Mutating a minibinder against the chaperone DnaJ

Target, DnaJ from Opitutae (possibly a single domain): MKKSEIFLPKVAAKPGNMLFRFSLGQALYDEGETTSAIPHLKECANSREDWMLPRILLGKAMLADGQDANAKPILEAALQLAVEQDHDDPAKELRSILADF

Starting binder, 77 residues: QEEEDLEERAREALEVLKQMPEEARREVLERFFEKVGQYPEDFDFDDEDSYEALLNLIVSGGEDFLERLAKAVEEVQ

Computed backbone of the complex, before any changes:
Amino acid sequence: MKKSEIFLPKVAAKPGNMLFRFSLGQALYDEGETTSAIPHLKECANSREDWMLPRILLGKAMLADGQDANAKPILEAALQLAVEQDHDDPAKELRSILADF
Amino acid sequence: QEEEDLEERAREALEVLKQMPEEARREVLERFFEKVGQYPEDFDFDDEDSYEALLNLIVSGGEDFLERLAKAVEEVQ
Repeated sequence: MKKSEIFLPKVAAKPGNMLFRFSLGQALYDEGETTSAIPHLKECANSREDWMLPRILLGKAMLADGQDANAKPILEAALQLAVEQDHDDPAKELRSILADF
Repeated sequence: QEEEDLEERAREALEVLKQMPEEARREVLERFFEKVGQYPEDFDFDDEDSYEALLNLIVSGGEDFLERLAKAVEEVQ
């Protein structure tokens, strides 16, 4: 069973649970359903200003979906969080992605 | 391969966490969520789905997240 099929009903039952919503968005992204992943990852990012991971995944999903202009500010915010929270590997990846803009 | 090793190691770490007394589990997770800057309020200690979602978060965060979980466990034990 796909992870998205596991987490979709859990998100439906508890729509405010952002940990479940993040799992759904991540599963959809990993399964290649980038268009479907975006609204869930956006909800997670909007729920907290300081949450790095959904911003990384949202930006990447937007790039895969051809939304480069929308992705850029999200990835920039993710990089700031990665630096502030001492996540060295994500920061290195984000700098590499942003260098291509 | 490297991601498969990370997922299995994360599952093993979470099994250790599940065997701890409830108060210790809560303290570990509070320290872990603080170390990674995440959402401790969303975690339901009585819900296996919450642990699966935590696994997914750790795998998404990579080796760094797993190391921070291990450190949080050491600090409580």

The target's site includes a hydrophobic patch (F7, L19, F20, F22, L53), flanked by lysines K3 and K10, and loops carrying N17, R48, W51, D86 and H87. The binder lays helix 3 across the patch, while the preceding loop and helix 4 reach the target's loops.

All structures and binding changes here are computed predictions, not measurements. Each mutant is built on and compared with the baseline, the best design so far.

Q: Following G to H at position 37, how does predicted binding compare with the starting binder's?

A: It is better. This loop glycine only grazes the target's D50 and Q85, whereas histidine rests against Q85, probably filling unused space. H37 joins the baseline.

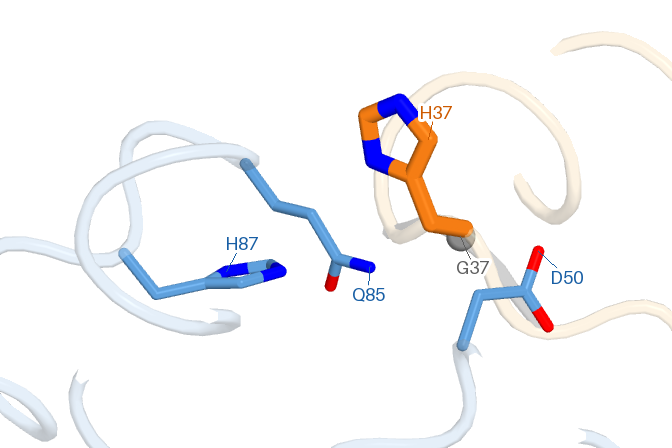
G to H at position 37 near target D50, Q85 and H87, with the old side chain gray, the new one orange and target residues blue. The close-ups each come from a single predicted structure, whose polar contacts are dashed; the description keeps to bonds found in a majority of the models.

Q: Is the mutant with S to E at position 60 predicted to bind more strongly?

A: No, it appears comparable. On helix 3, serine touches the target's F22. Glutamate also reaches target L53 and L57 and hydrogen bonds to Q26, but nears the negative D30, which may cancel the gain. S60 stays.

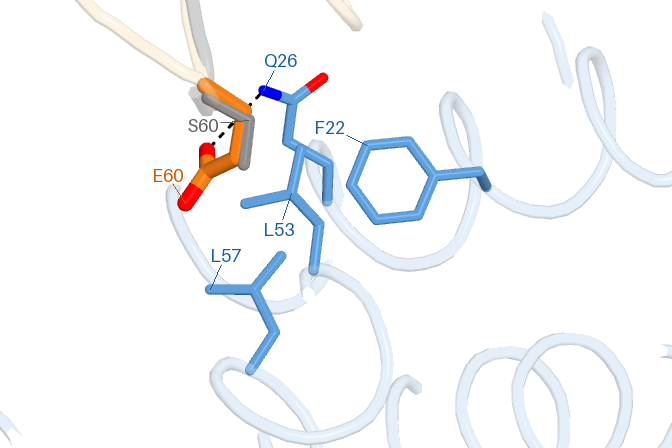
S to E at position 60, with target F22, Q26, L53 and L57.

Q: With A to R at position 53, is predicted binding tightened or loosened?

A: Loosened greatly. This helix 3 alanine nestles among the target's F7, L19 and F20. With arginine the binder cannot be reliably placed, plausibly because a long, charged side chain does not fit that hydrophobic spot.

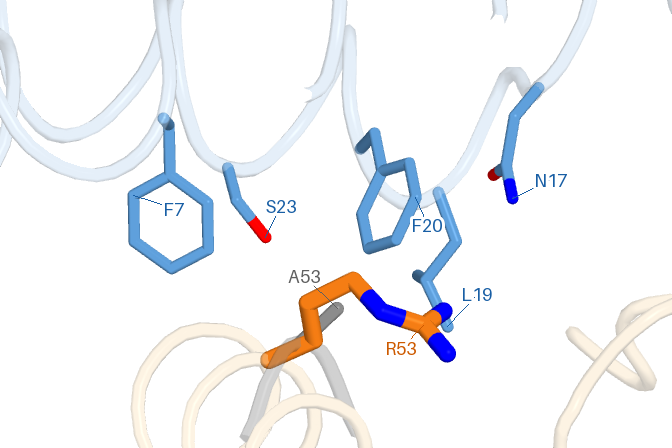
A to R at position 53, with target F7, L19 and F20.

Q: Following D to A at position 42 and L to V at position 54, how does predicted binding compare?

A: It is worse. The loop residue at 42 still touches the target's N17 but loses its backbone hydrogen bond there. On helix 3, leucine's faint contact with target L19 disappears with valine. Either loss could be responsible.

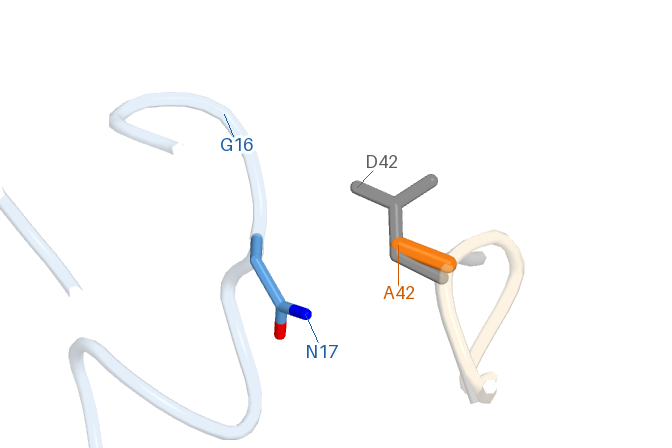
D to A at position 42, with target G16 and N17.

Q: Is the mutant with Y to F at position 39 and L to F at position 57 predicted to bind more strongly?

A: No, it appears far weaker. Loop position 39 keeps its contacts with the target's R48. On helix 3, the new ring at 57 leaves target F22 for L19 and W51, retaining L53. That rearrangement is the likelier cause, though it is not isolated.

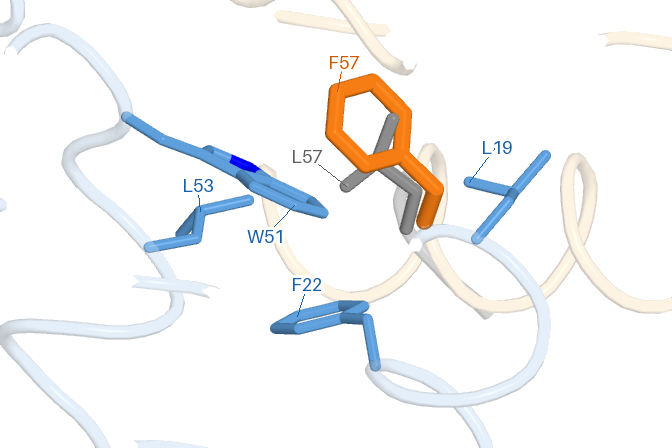
L to F at position 57, with target L19, F22, W51 and L53.

Q: With D to W at position 49 and L to W at position 54, is predicted binding tightened or loosened?

A: Loosened greatly. On helix 3, D49 forms a salt bridge with the target's K10 and touches F20. Tryptophan loses both interactions, lying against I6, F7 and K10. Binder W54 meets target L19, while binder F43 loses it. Added bulk does not pay here.

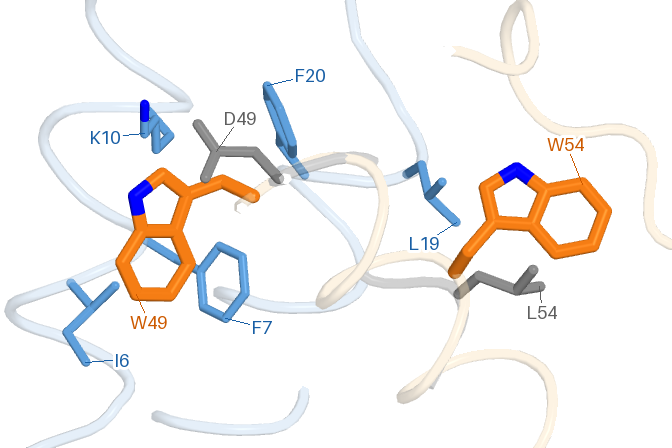
D to W at position 49 and L to W at position 54, with target F7, K10, L19 and F20.

Q: Following D to I at position 49 alone, how does predicted binding compare?

A: It is far worse. Like tryptophan, isoleucine lies against the target's I6, F7 and K10, without the salt bridge or F20 contact. Binder D47 pairs with K10 instead, apparently without compensating. Position 49 seems to need a small or polar side chain.

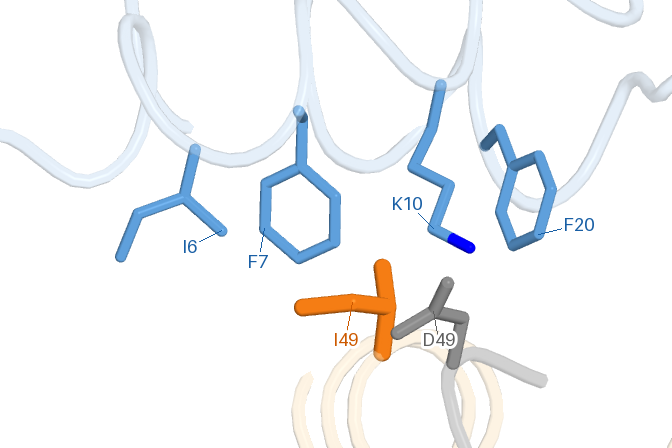
D to I at position 49, with target I6, F7, K10 and F20.

Q: Is the mutant with E to G at position 7 and N to G at position 56 predicted to bind more strongly?

A: No, it appears weaker. Helix 1 loses E7's salt bridge to the target's K3. Helix 3 loses N56's hydrogen bonds to target K3 and S23, gaining a backbone bond to Q26. Glycine also tends to destabilize helices, so several causes are possible.

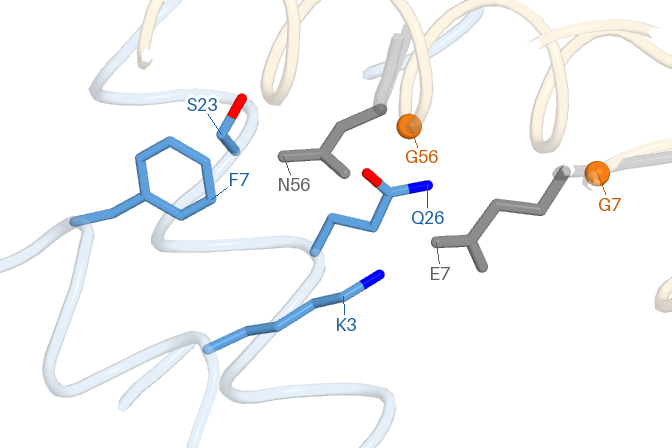
N to G at position 56 and E to G at position 7, with target K3, S23 and Q26.

Q: With Q to A at position 38 and D to S at position 49, is predicted binding tightened or loosened?

A: Seemingly neither. In the loop, alanine touches the target's W51 without glutamine's hydrogen bond. Serine replaces the salt bridge to target K10 with a hydrogen bond and keeps the F20 contact. A small polar residue may suffice at 49, unless the two mutations offset each other. Neither is kept.

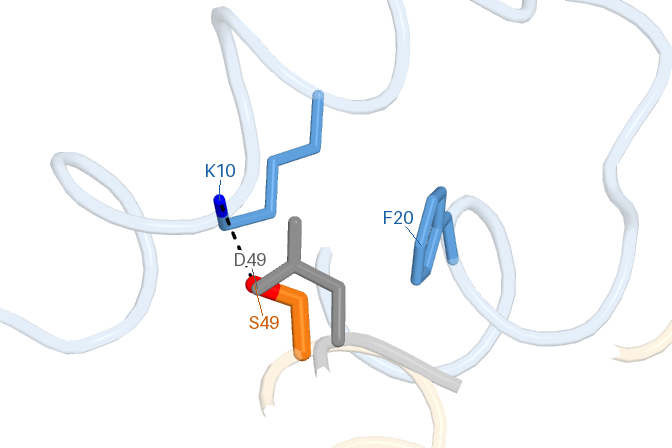
D to S at position 49, with target K10 and F20.

Q: Following L to Y at position 54 and L to F at position 57, how does predicted binding compare?

A: It is far worse. Binder F57 again turns to the target's L19 and W51, now leaving both F22 and L53. Binder Y54 also meets L19, while binder F43 loses it and A53 loses target F7. The rings may be crowding helix 3 out of position.

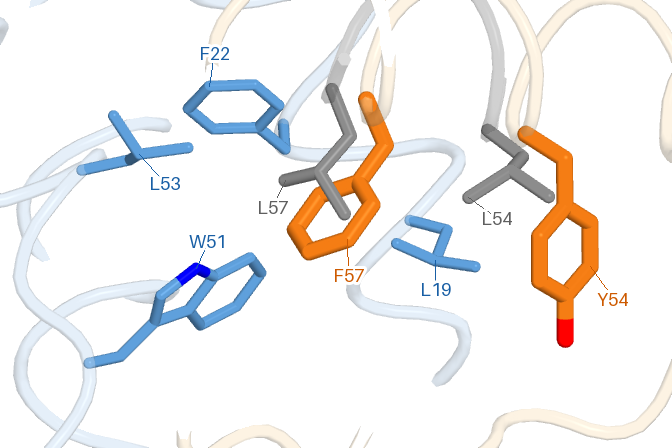
L to F at position 57 and L to Y at position 54, with target L19, F22, W51 and L53.

Q: Is the mutant with D to Y at position 47 and R to N at position 68 predicted to bind more strongly?

A: No, it appears weaker. On helix 4, R68 hydrogen bonds to the backbone of the target's D86, which asparagine is probably too short to reach. Loop position 47 also loses its slight contact with target K14 and F20, so blame cannot be assigned.

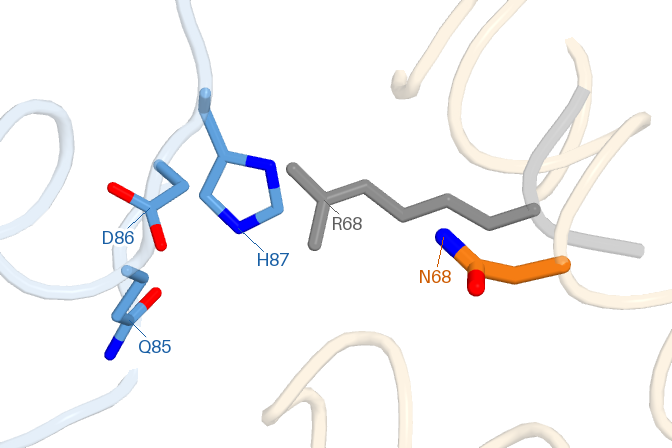
R to N at position 68, with target Q85, D86 and H87.

Q: With Y to N at position 39 and E to P at position 63, is predicted binding tightened or loosened?

A: Tightened, by the look of it. Asparagine only brushes the target's R48, and the backbone hydrogen bond to R48 passes from binder position 39 to H37. Position 63, in helix 4, has no lasting target contact either way. The contacts do not clearly explain the gain. Both mutations join the baseline.

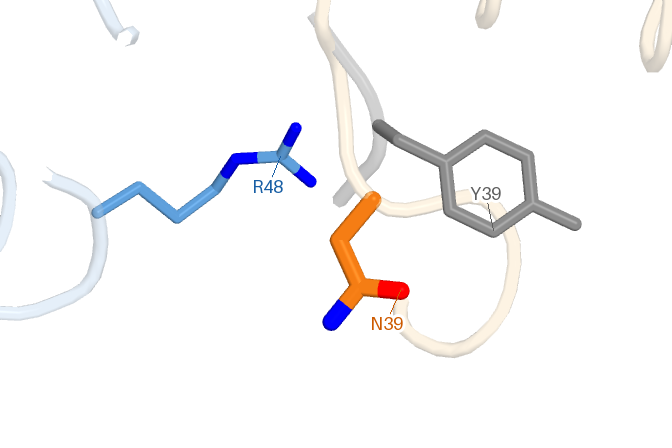
Y to N at position 39, with target R48.

Q: Following D to P at position 42 and L to I at position 57, how does predicted binding compare?

A: It is far worse. Proline, which has no backbone NH, loses aspartate's hydrogen bonds to the target's N17 and M18. Isoleucine keeps target L19 and F22 but loses L53. Either mutation could account for the drop.

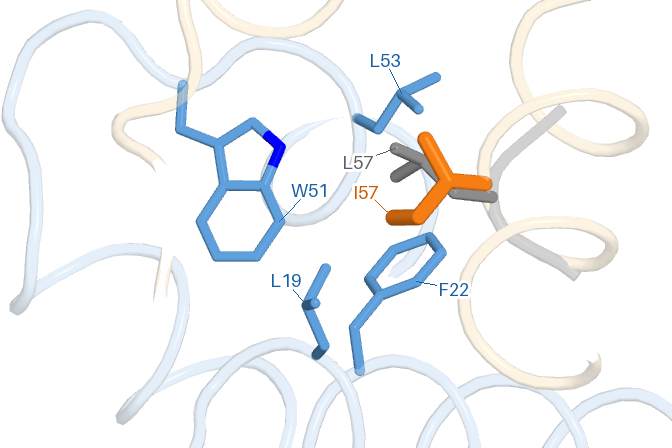
L to I at position 57, with target L19, F22, W51 and L53.

Q: Is the mutant with F to Y at position 65 predicted to bind more strongly?

A: No, it appears comparable. This helix 4 ring keeps the target's L53 and H87 and loses M52, suggesting that the M52 contact is dispensable. The baseline is unchanged.

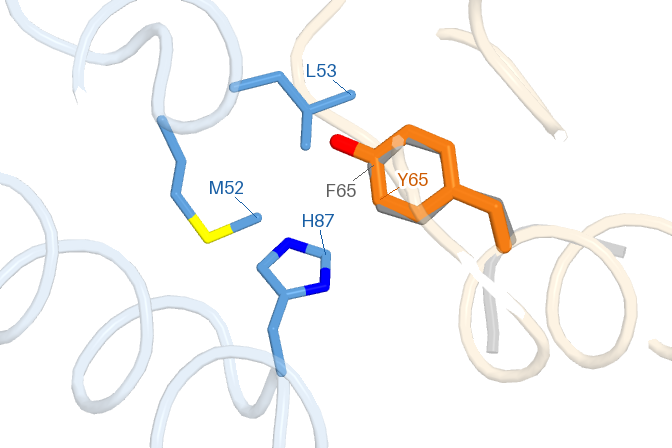
F to Y at position 65, with target M52, L53 and H87.

Q: With N to W at position 39, is predicted binding tightened or loosened?

A: Loosened, by the look of it. Tryptophan makes as little contact with the target's R48 as asparagine does, and binder H37 loses its backbone bond to R48. The large ring may disturb the loop.

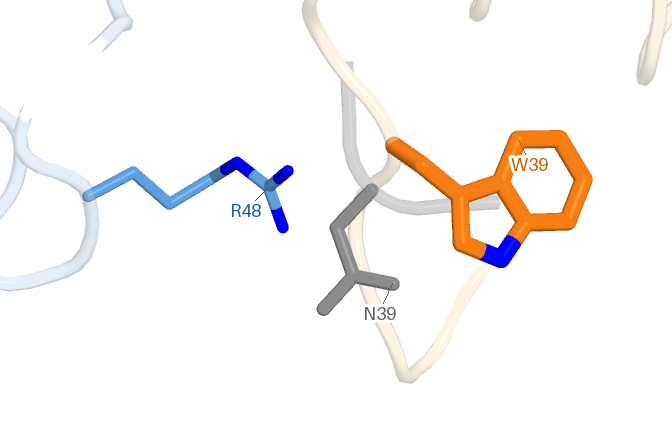
N to W at position 39, with target R48.

Q: Following Q to A at position 38 and F to H at position 65, how does predicted binding compare?

A: It is better. Alanine preserves the contact with the target's W51, and histidine keeps L53 while leaving M52 and H87. Elsewhere, binder F33 reaches target L19, D42 settles against M18 and D47 pairs with K14, though binder L57 loses target L53. The gain may be indirect, and neither mutation can be credited alone. Both join the baseline.

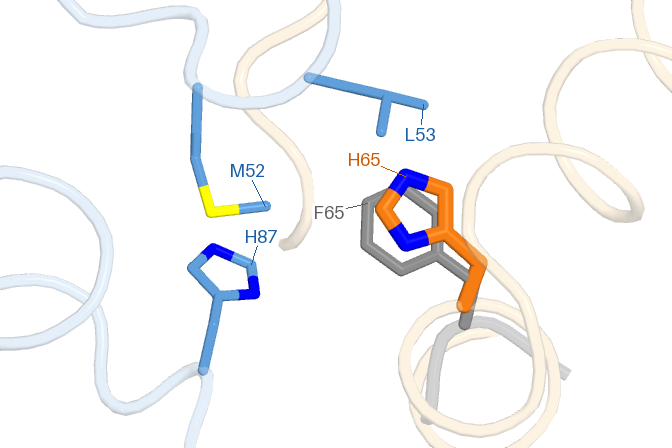
F to H at position 65, with target M52, L53 and H87.

Q: Is the mutant with A to V at position 53 predicted to bind more strongly?

A: No, it appears far weaker. Valine touches the same target residues, F7, L19 and F20, but binder D49 loses F20 and the surrounding salt bridges rearrange. As arginine suggests too, there seems to be little room beyond a methyl group.

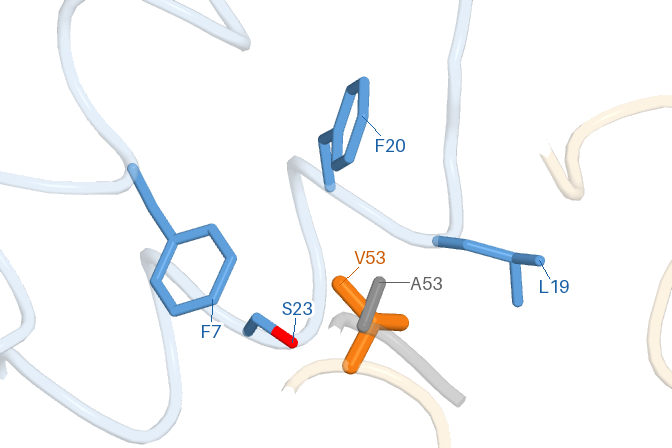
A to V at position 53, with target F7, L19 and F20.

Q: With A to G at position 53 and R to K at position 68, is predicted binding tightened or loosened?

A: Seemingly neither. Glycine only skims the target's L19 and S23, so shrinking this position looks safer than enlarging it. Lysine keeps the bond to target D86's backbone and the H87 contact, without arginine's bonds to Q85 and H87. Neither mutation is kept.

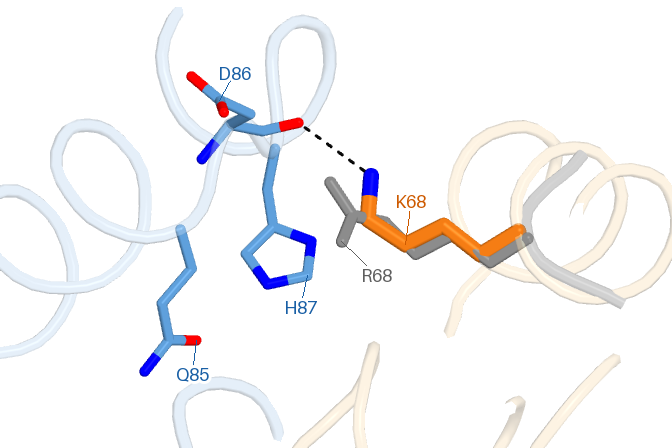
R to K at position 68, with target Q85, D86 and H87.

The best design carries G to H at position 37, Q to A at 38, Y to N at 39, E to P at 63 and F to H at 65. It is predicted to bind far better than the start, with a confidently modelled interface.

Final binder: QEEEDLEERAREALEVLKQMPEEARREVLERFFEKVHANPEDFDFDDEDSYEALLNLIVSGGPDHLERLAKAVEEVQ

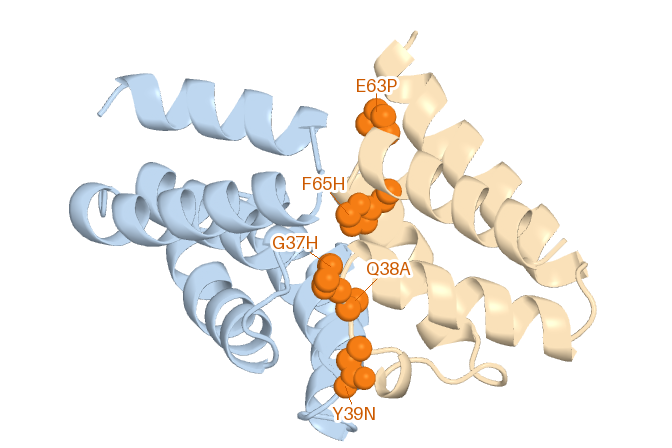
The final complex, target pale blue and binder pale orange, with side chains that differ from the start as orange spheres.

Against this target, the predictions favor a closely fitting helix 3: a tiny residue at binder position 53 facing target F7, L19 and F20, and a small polar one, aspartate or perhaps serine, at 49 beside target K10. They also support keeping binder L57 against target F22, L54 unchanged, and N56 bonded to target K3 and S23, although these positions change only in double mutants.

Around that helix, the predictions favor histidine at 37 by target Q85, compact residues at 38 and 39, and aspartate at 42 by target N17 and M18. Helix 4 suits a ring at 65 against target L53 and a long, basic residue at 68 reaching target D86's backbone. The choices to avoid are anything larger than alanine at 53, bulky hydrophobic residues at 49, tryptophan at 39 and, less certainly, aromatics at 54 or 57.